User: What is the target, and where does the binder sit on it?

Model: The target is a methylmalonyl-CoA/ethylmalonyl-CoA epimerase from Actinomycetes. The site spans several strands with neighboring loops and a helix, mixing hydrophobic side chains, charged ones and a run of glycines.

User: Here is the target sequence: MLKRIHHVAFAEESGAAVVRRLQEVFGLEVESEEAAPGFVERMLPVGDCWLQALEATDDGVVRRSIATRGPGLHHVAFEVEDLPAVLDRMARHGVELIDREPRIGGGGHRIAFAHPRSFGGVLVELVETSSETDR

And the starting 74-residue minibinder: QSIEDQILNLTRELLKSGNVSEKERKSIELMFEVVSKYKEKKENGEEKETEEQRDLDELQLEMMLLRLQKIKRQ

Folding the sequences together gives this model.
């Protein structure tokens, strides 16, 4: 029911030292870089997966995440084909859902988050994609 | 101008211009629908979510706007 990892997101302080280190050590490339108020998002492809790097550049959602949950791993996103069915199964297994119903995510896919308490402190995202190699 | 309004205005612009792929059009239409509903709930004072939920909402809205701006530039 999980197809693959869609992306792994991490948060870091201003300066993007981790992105620079990843590029230096492993030769990863930044596929896209977009600035929002308070943060910069960078997408670094690794195989069929992305690293989603979130650099806090001012007060905002990313800096608050760093203040409350620390820098580093922000969330792991799994790719699924039938998000409502997966959510129903998670609920039947006692998973605490942040999103009880699918919602639209920043990438234009239906998504849902599960609370980190159900996964050992890991914020889990589910991303619905079609079987047509939708990314 | 709120981020919700920026998204809604940009989705209207992109759908009117017709300069998007069929896949992009479907995604943009969903964004418009979801954000419209989100804005309506917020204006009606129906939001009693946790701080964590609000931060996730804000992150998703910011990333949505970034995606739309990227589509416009293409």
């Amino acid at each position: 029911m999980l197809k693959r990892i869609h992306h792994v997101a991490f948060a870091e302080e201003s300066g993007a030292a981790v992105v620079r280190r990843l590029q230096e050590v492993f030769g990863l490339e930044v596929e896209s870089e977009e600035a929002a108020p308070g943060f910069v998002e960078r997408m670094l492809p690794v195989g069929d997966c992305w690293l989603q790097a979130l650099e806090a550049t001012d007060d905002g959602v990313v800096r608050r995440s760093i203040a409350t949950r620390g820098p580093g791993l922000h969330h792991v996103a799994f790719e699924v084909e039938d998000l409502p069915a997966v959510l129903d199964r998670m609920a039947r297994h006692g998973v605490e859902l942040i999103d009880r119903e699918p919602r639209i995510g920043g990438g234009g896919h239906r998504i849902a988050f599960a609370h980190p308490r159900s996964f050992g402190g890991v914020l889990v995202e589910l991303v619905e994609t079609s079987s047509e190699t939708d990314r | 101008q709120s981020i919700e309004d920026q998204i809604l205005n940009l989705t209207r612009e992109l759908l009117k211009s017709g300069n998007v792929s069929e896949k992009e059009r479907k995604s943009i239409e969903l964004m418009f629908e979801v954000v419209s509903k989100y804005k309506e709930k917020k204006e009606n004072g129906e939001e009693k979510e946790t701080e964590e939920q609000r931060d996730l909402d804000e992150l998703q809205l910011e990333m949505m706007l970034l995606r739309l701006q990227k589509i416009k530039r293409q």

How do they meet?

Model: The binder's third helix makes most of the contacts, running past target F39, V61, I98 and F113 and the glycines G106 and G107. Its second helix reaches target I104 and D134. All structures and outcomes here are model predictions, untested by experiment.

User: Binder D57 forms a salt bridge with target R103, and L59 rests against target F39 and V61. What about D to N at position 57 with L to G at position 59?

Model: The pair is expected to reduce affinity, and no reliable binding pose emerges. Asparagine gives up the charge, while glycine removes a hydrophobic side chain and tends to loosen helices. Either could be responsible.

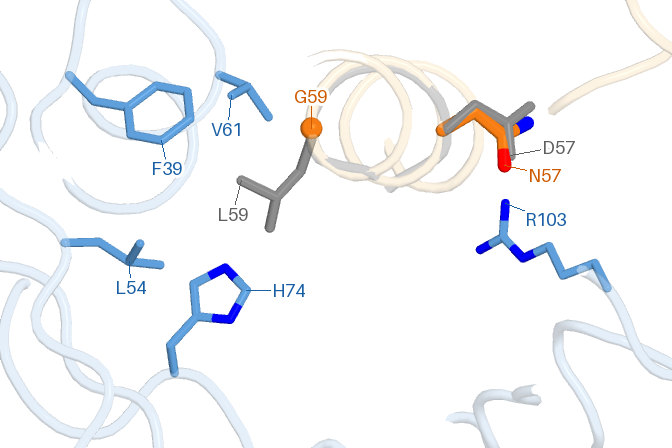
L to G at position 59 and D to N at position 57, overlaid on the earlier pose near target F39, V61 and R103, with old side chains gray, new ones orange and target residues blue. In every panel, a dashed line is a polar contact in that particular model; the text counts only contacts that most of the models share.

User: Binder M63 touches target G106. How does M to E at position 63 fare?

Model: It ranks lower than the starting design, with its placement uncertain. Target E41 is nearby, so repulsion between two acids is a plausible cause.

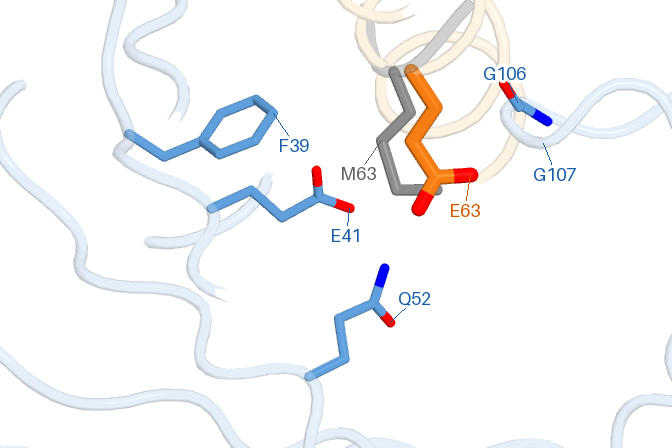
M to E at position 63, overlaid on the earlier pose near target E41, Q52 and G106.

User: Binder E58 contacts target V61 and pairs with target R64. Suppose we make E to L at position 58 and L to M at position 59, the leucine against F39 and V61?

Model: The predicted effect is negative, and the binder cannot be placed with confidence. Leucine cannot keep the salt bridge, and methionine reshapes a hydrophobic contact, but their shares cannot be separated.

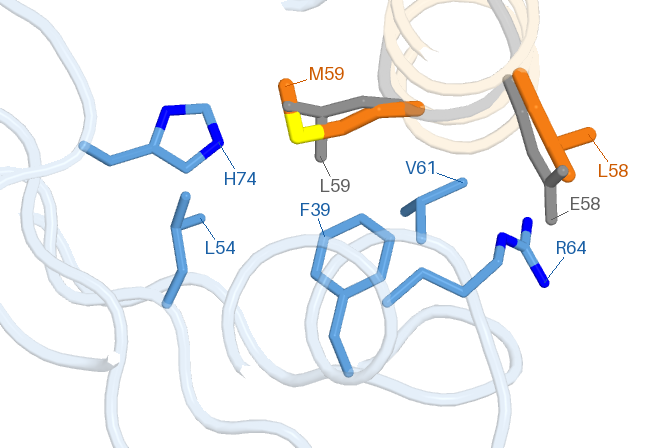
E to L at position 58 and L to M at position 59, with target F39, V61 and R64.

User: Binder Q60 hydrogen-bonds to the backbone of target G106 and lies against I111 and F113. What about Q to N at position 60?

Model: This candidate ranks lower and has no dependable pose. Asparagine offers the same amide on a chain one carbon shorter, so reach probably matters here.

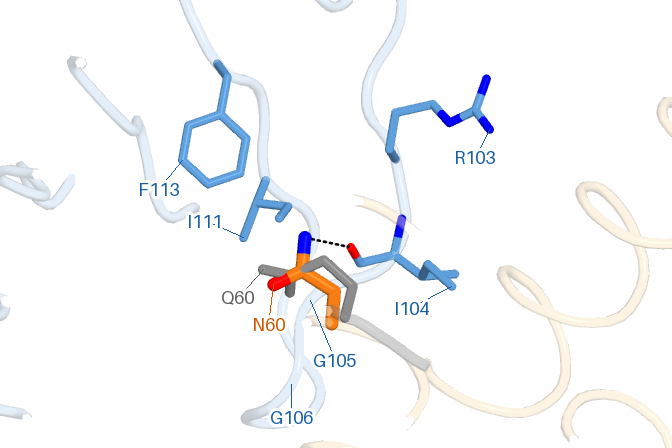
Q to N at position 60, with target G106, I111 and F113.

User: Binder R67 touches target G107 and hydrogen-bonds to its backbone, while M63 touches G106. What happens with M to Q at position 63 and R to F at position 67?

Model: Together they are expected to enhance affinity greatly, making this the current lead. Q63 keeps the G106 contact and adds hydrogen bonds to target E41 and Q52, while F67 lies against G107. A neutral amide can donate a hydrogen bond to E41, unlike a charged glutamate, and glycine leaves room for a flat ring. Both may contribute.

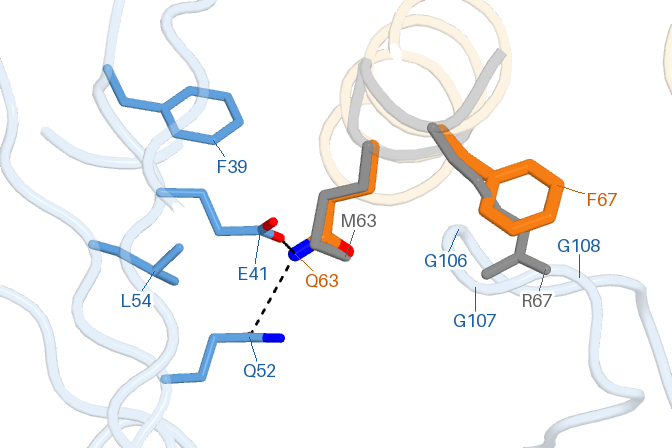
M to Q at position 63 and R to F at position 67, with target E41, Q52, G106 and G107.

User: Binder K23, on the second helix, forms a salt bridge with target D134. And K to Y at position 23?

Model: It ranks far below the current lead, without a trustworthy pose. Tyrosine lacks both the charge and the flexibility of lysine, and either loss could matter.

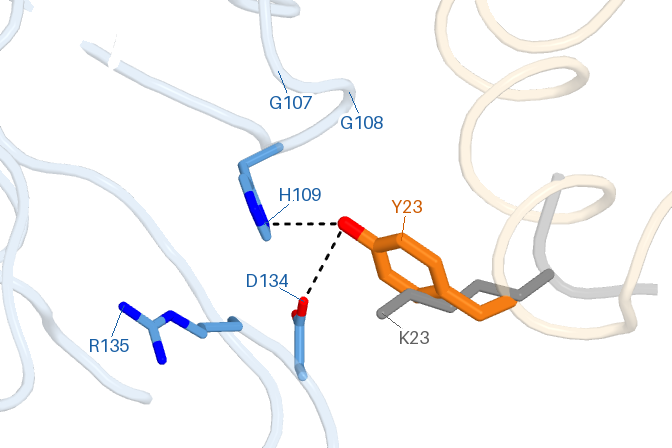
K to Y at position 23, with target G108, H109 and D134.

User: Binder L66 covers target E34 and A36, and R73 pairs with that same E34. What of L to V at position 66 and R to V at position 73?

Model: The predicted effect is strongly negative, and the binding arrangement is unresolved. Valine has less reach than leucine, cannot form a salt bridge and suits helices poorly, so both replacements are suspects.

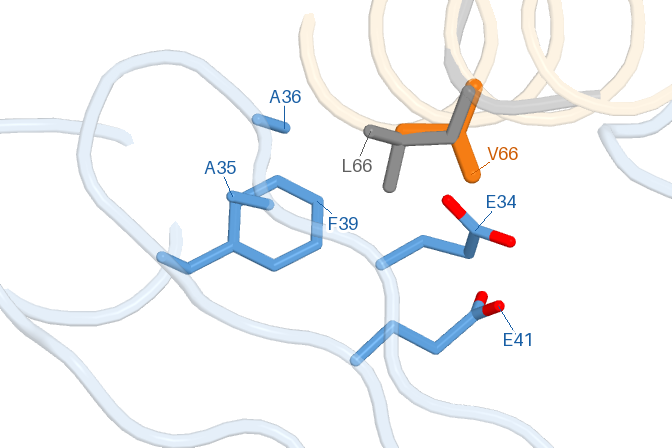
L to V at position 66, with target E34, A35 and A36.

User: Binder L30 leans on target I104. What does L to N at position 30 do?

Model: It is expected to enhance affinity and becomes the current lead. N30 still meets I104, and binder M64 gains contacts with target G105 and G106. The smaller residue may let the binder settle closer to the glycines, though that is an inference.

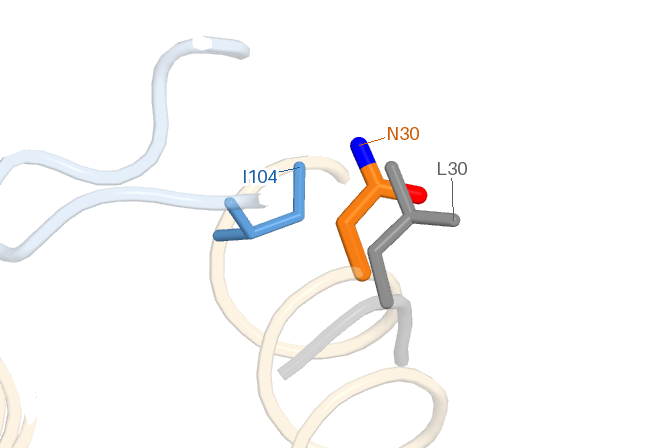
L to N at position 30, with target I104.

User: Binder M31 touches target G107, and D57 pairs with R103. How about M to Y at position 31 and D to E at position 57?

Model: This candidate ranks much lower. Y31 contacts target I104 and G108 and hydrogen-bonds to the backbone of G105, G106 and G108, but E57 only grazes R103. Binder Q63 also loses its bond to target Q52, and M64 its contact with G106. The new bonds apparently do not compensate for the disturbance.

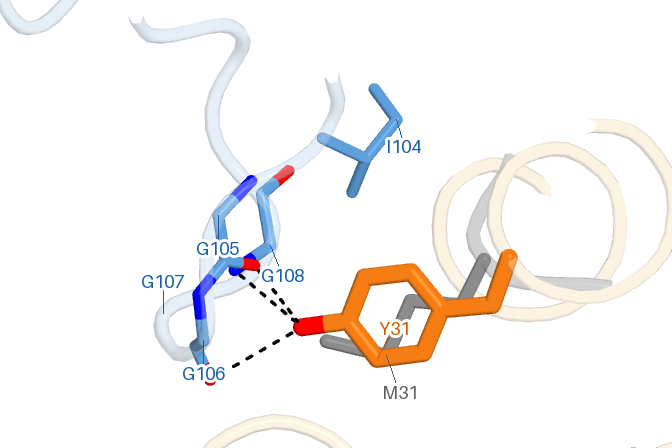
M to Y at position 31, with target I104 through G108.

User: Binder I28 has no lasting target contact, while L66 now touches target E34, A35, A36 and F39. What about I to L at position 28 and L to E at position 66?

Model: A large reduction in affinity is predicted, with no convincing pose. Glutamate would put a negative charge beside E34 on a partly hydrophobic patch, although an effect of L28 on the binder's fold cannot be excluded.

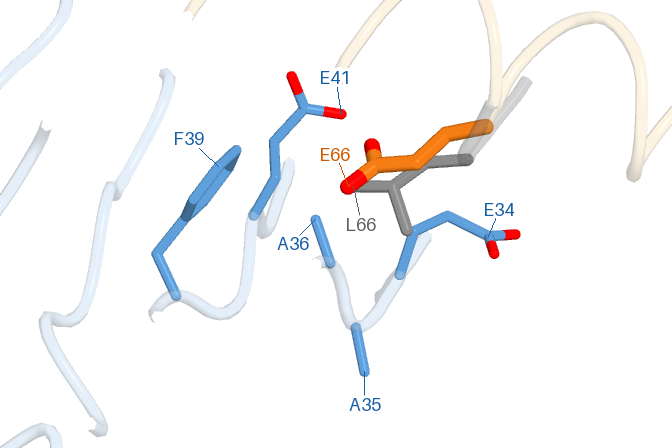
L to E at position 66, with target E34, A36 and F39.

User: Binder S21 sits in a loop without stable target contacts, and Q63 bonds to E41 and Q52. Take S to T at position 21 with Q to M at position 63?

Model: The pair ranks far lower. T21 stays off the target, and M63 touches target L54 and G106 without either hydrogen bond. Binder M64 loses G106 and L66 loses A35, though M31 gains I104. The missing amide is the likelier cause, but it is not isolated.

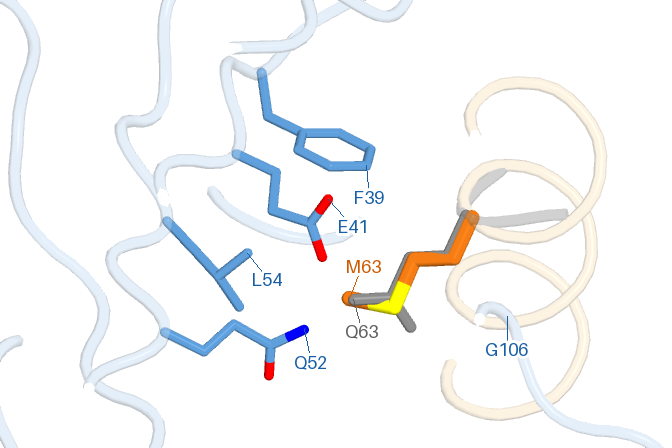
Q to M at position 63, with target E41, Q52, L54 and G106.

User: Binder E52 touches target I98 and hydrogen-bonds to H115, and L59 still meets F39 and V61. What follows from E to N at position 52 and L to A at position 59?

Model: The predicted effect is strongly negative, and the pose is uncertain. Both side chains get shorter, so asparagine may fall short of H115 and alanine may leave a hydrophobic gap.

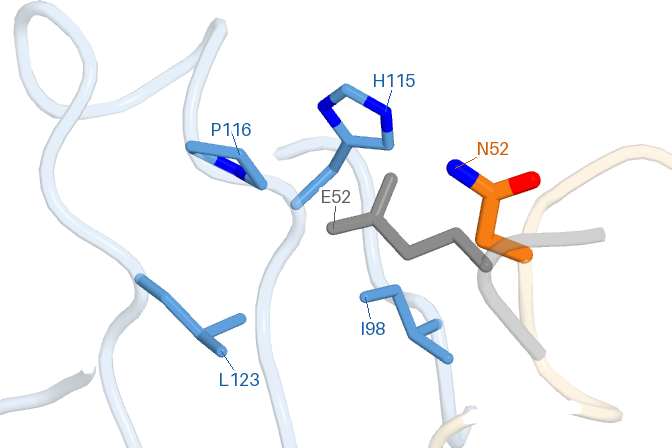
E to N at position 52, overlaid on the earlier pose near target I98 and H115.

User: And L to M at position 59 alone, where leucine meets F39 and V61?

Model: That is expected to reduce affinity. M59 keeps V61 and reaches target L54 and H74, but leaves F39. Binder L66 also loses F39, M64 loses G106, and Q63 loses its bond to Q52. Leucine's branched shape seems to matter as well as its hydrophobicity.

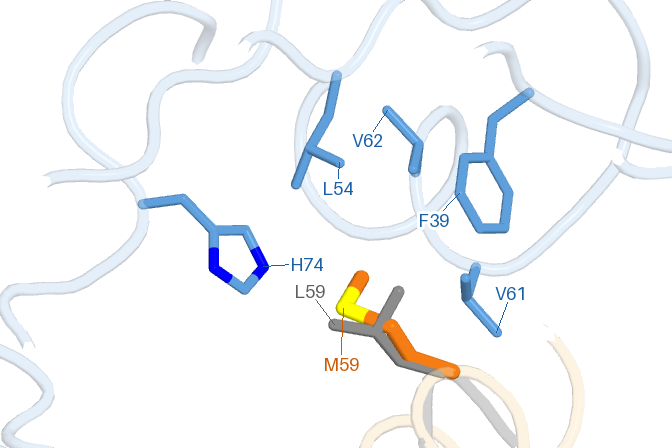
L to M at position 59, with target F39, L54, V61 and H74.

User: Binder N30 contacts target I104, and K70 contacts target E34. What about N to K at position 30 and K to M at position 70?

Model: The candidate ranks far lower. K30 sits near the positive target R110, and M70 merely brushes target S32 and E34. Binder K48 gains a salt bridge with target D99 but approaches the like-charged R103, and E52 loses its H115 bond. Poorer charge matching is a likely explanation.

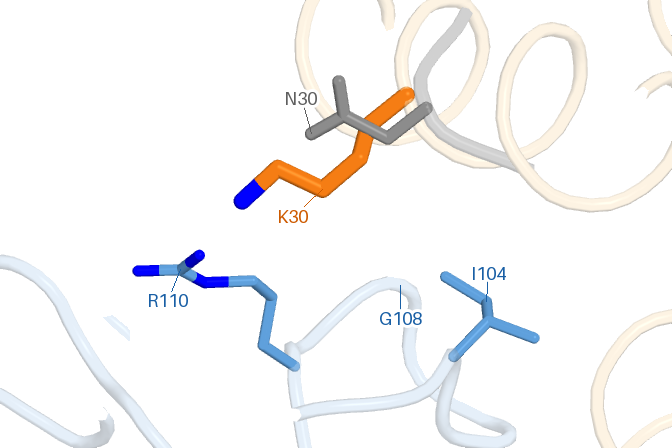
N to K at position 30, with target I104 and R110.

User: Binder K23 pairs with D134, and L56 nestles against target I98 and F113. How do K to R at position 23 and L to R at position 56 fare?

Model: They are expected to reduce affinity sharply. R23 touches target T133 without the salt bridge, and R56 keeps only F113. Binder M31 and L61 gain contacts, but N30 loses I104 and E52 its H115 bond. Putting a charge on a hydrophobic patch probably contributes.

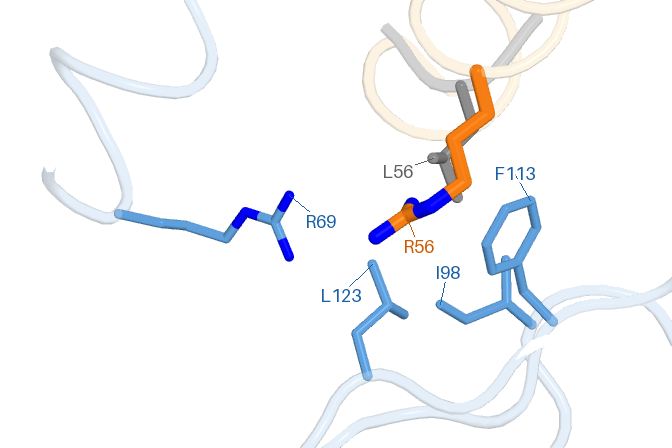
L to R at position 56, with target I98, F113 and L123.

User: Binder S27 skims target G108, and R73 pairs with target E34. What of S to N at position 27 and R to Q at position 73?

Model: The predicted effect is large and negative. N27 makes fuller contact with G108, but Q73 has no lasting target contact and binder L66 loses F39. The salt bridge may help anchor this end of the helix, though N27 could share the blame.

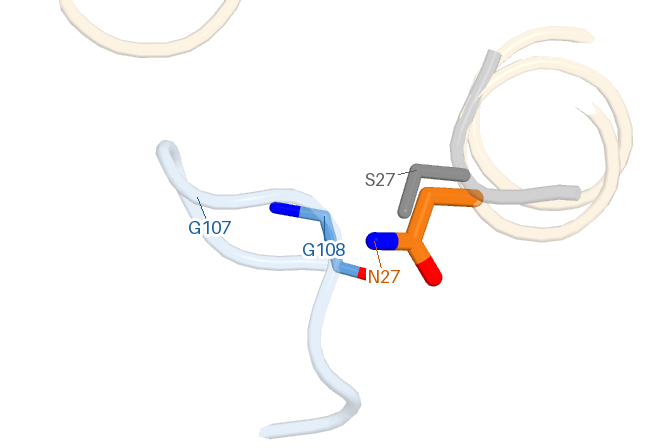
S to N at position 27, with target G107 and G108.

User: Binder M64 lies along target I104, G105 and G106, and L66 covers E34 through A36 and F39. Consider M to Y at position 64 with L to K at position 66?

Model: This ranks much lower and yields no reliable pose. Tyrosine may crowd the glycines, and lysine may suit the hydrophobic patch poorly despite the nearby E34.

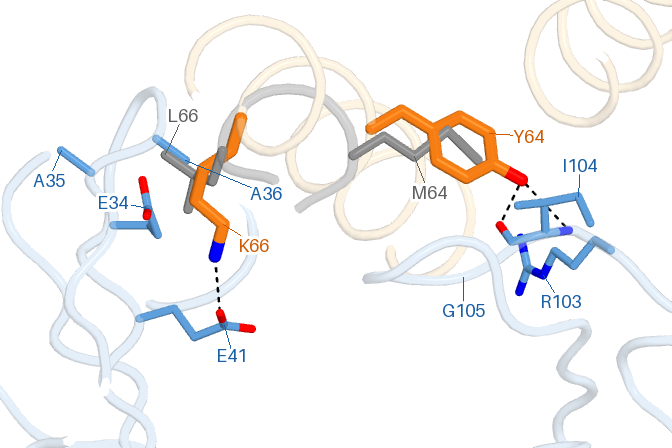
L to K at position 66 and M to Y at position 64, with target E34, A36, I104 and G105.

User: Binder V34 touches target I104, and D55 touches target V61 while pairing with target R64. What about V to S at position 34 and D to E at position 55?

Model: The predicted effect is positive, and this becomes the current lead. S34 keeps I104, while E55 keeps V61 and pairs with target R69 instead. Binder S27 and N30 gain hydrogen bonds to the backbone of G107 and G108 respectively, and M31 gains contact with G108, though E52 loses its H115 bond. Glutamate's extra reach, a closer fit allowed by serine, or both could explain it.

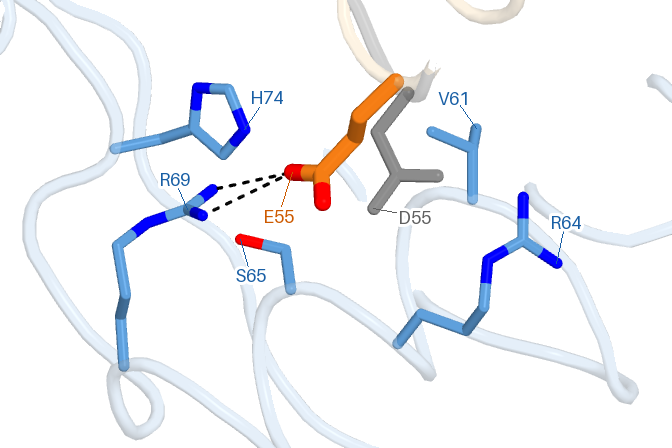
D to E at position 55, with target V61, R64 and R69.

User: Binder Q69 makes no persistent target contact. What does Q to R at position 69 do?

Model: Predicted affinity is essentially unchanged, so the current lead stays. The arginine only grazes target A35, probably too lightly to matter.

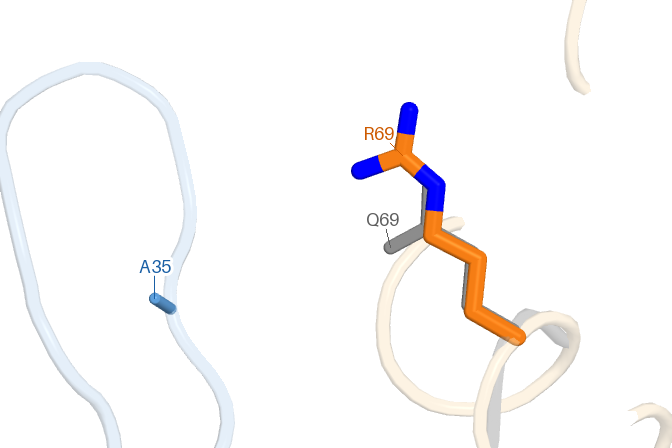
Q to R at position 69, with target A35.

User: Which design comes out best overall?

Model: The one carrying L to N at position 30, V to S at position 34, D to E at position 55, M to Q at position 63 and R to F at position 67. It ranks far above the start, with a confidently predicted interface.

Its sequence is: QSIEDQILNLTRELLKSGNVSEKERKSIENMFESVSKYKEKKENGEEKETEEQRELDELQLEQMLLFLQKIKRQ

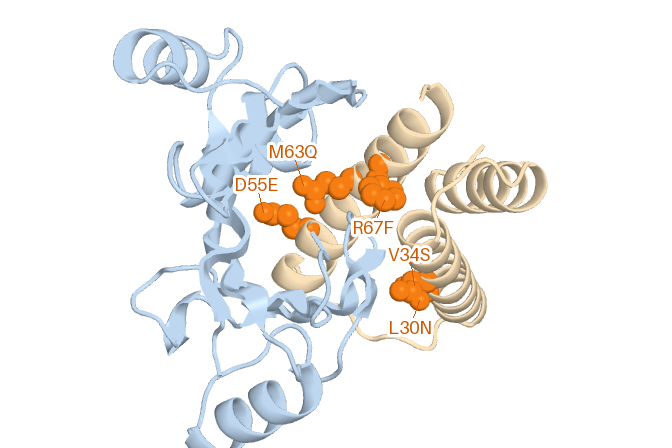
The whole final complex, with the target pale blue, the binder pale orange and side chains that differ from the start as orange spheres.

User: So what does this target want from a binder?

Model: The predictions favor a helix with leucines at binder positions 56, 59 and 66, covering target I98 and F113, V61 and F39, and A36. They favor glutamine at 60 to reach the G106 backbone and at 63 to bond with target E41 and Q52. Along the target's glycines, the best design places binder M31, M64 and F67, with small polar residues at 27, 30 and 34.

Around this core, the favored charges complement the target: binder E55, D57 and E58 face target R69, R103 and R64, and binder K70 and R73 face target E34. Lysine is also preferred at 23, although it now bonds to the backbone of target T133.

The predictions argue against shortening or charging the leucines, swapping in methionine at 59, shortening the amide at 60, and placing like charges near target E41 or R110. Many of these preferences come from paired replacements, so they are less certain than those tested singly at 23, 30, 59, 60 and 63.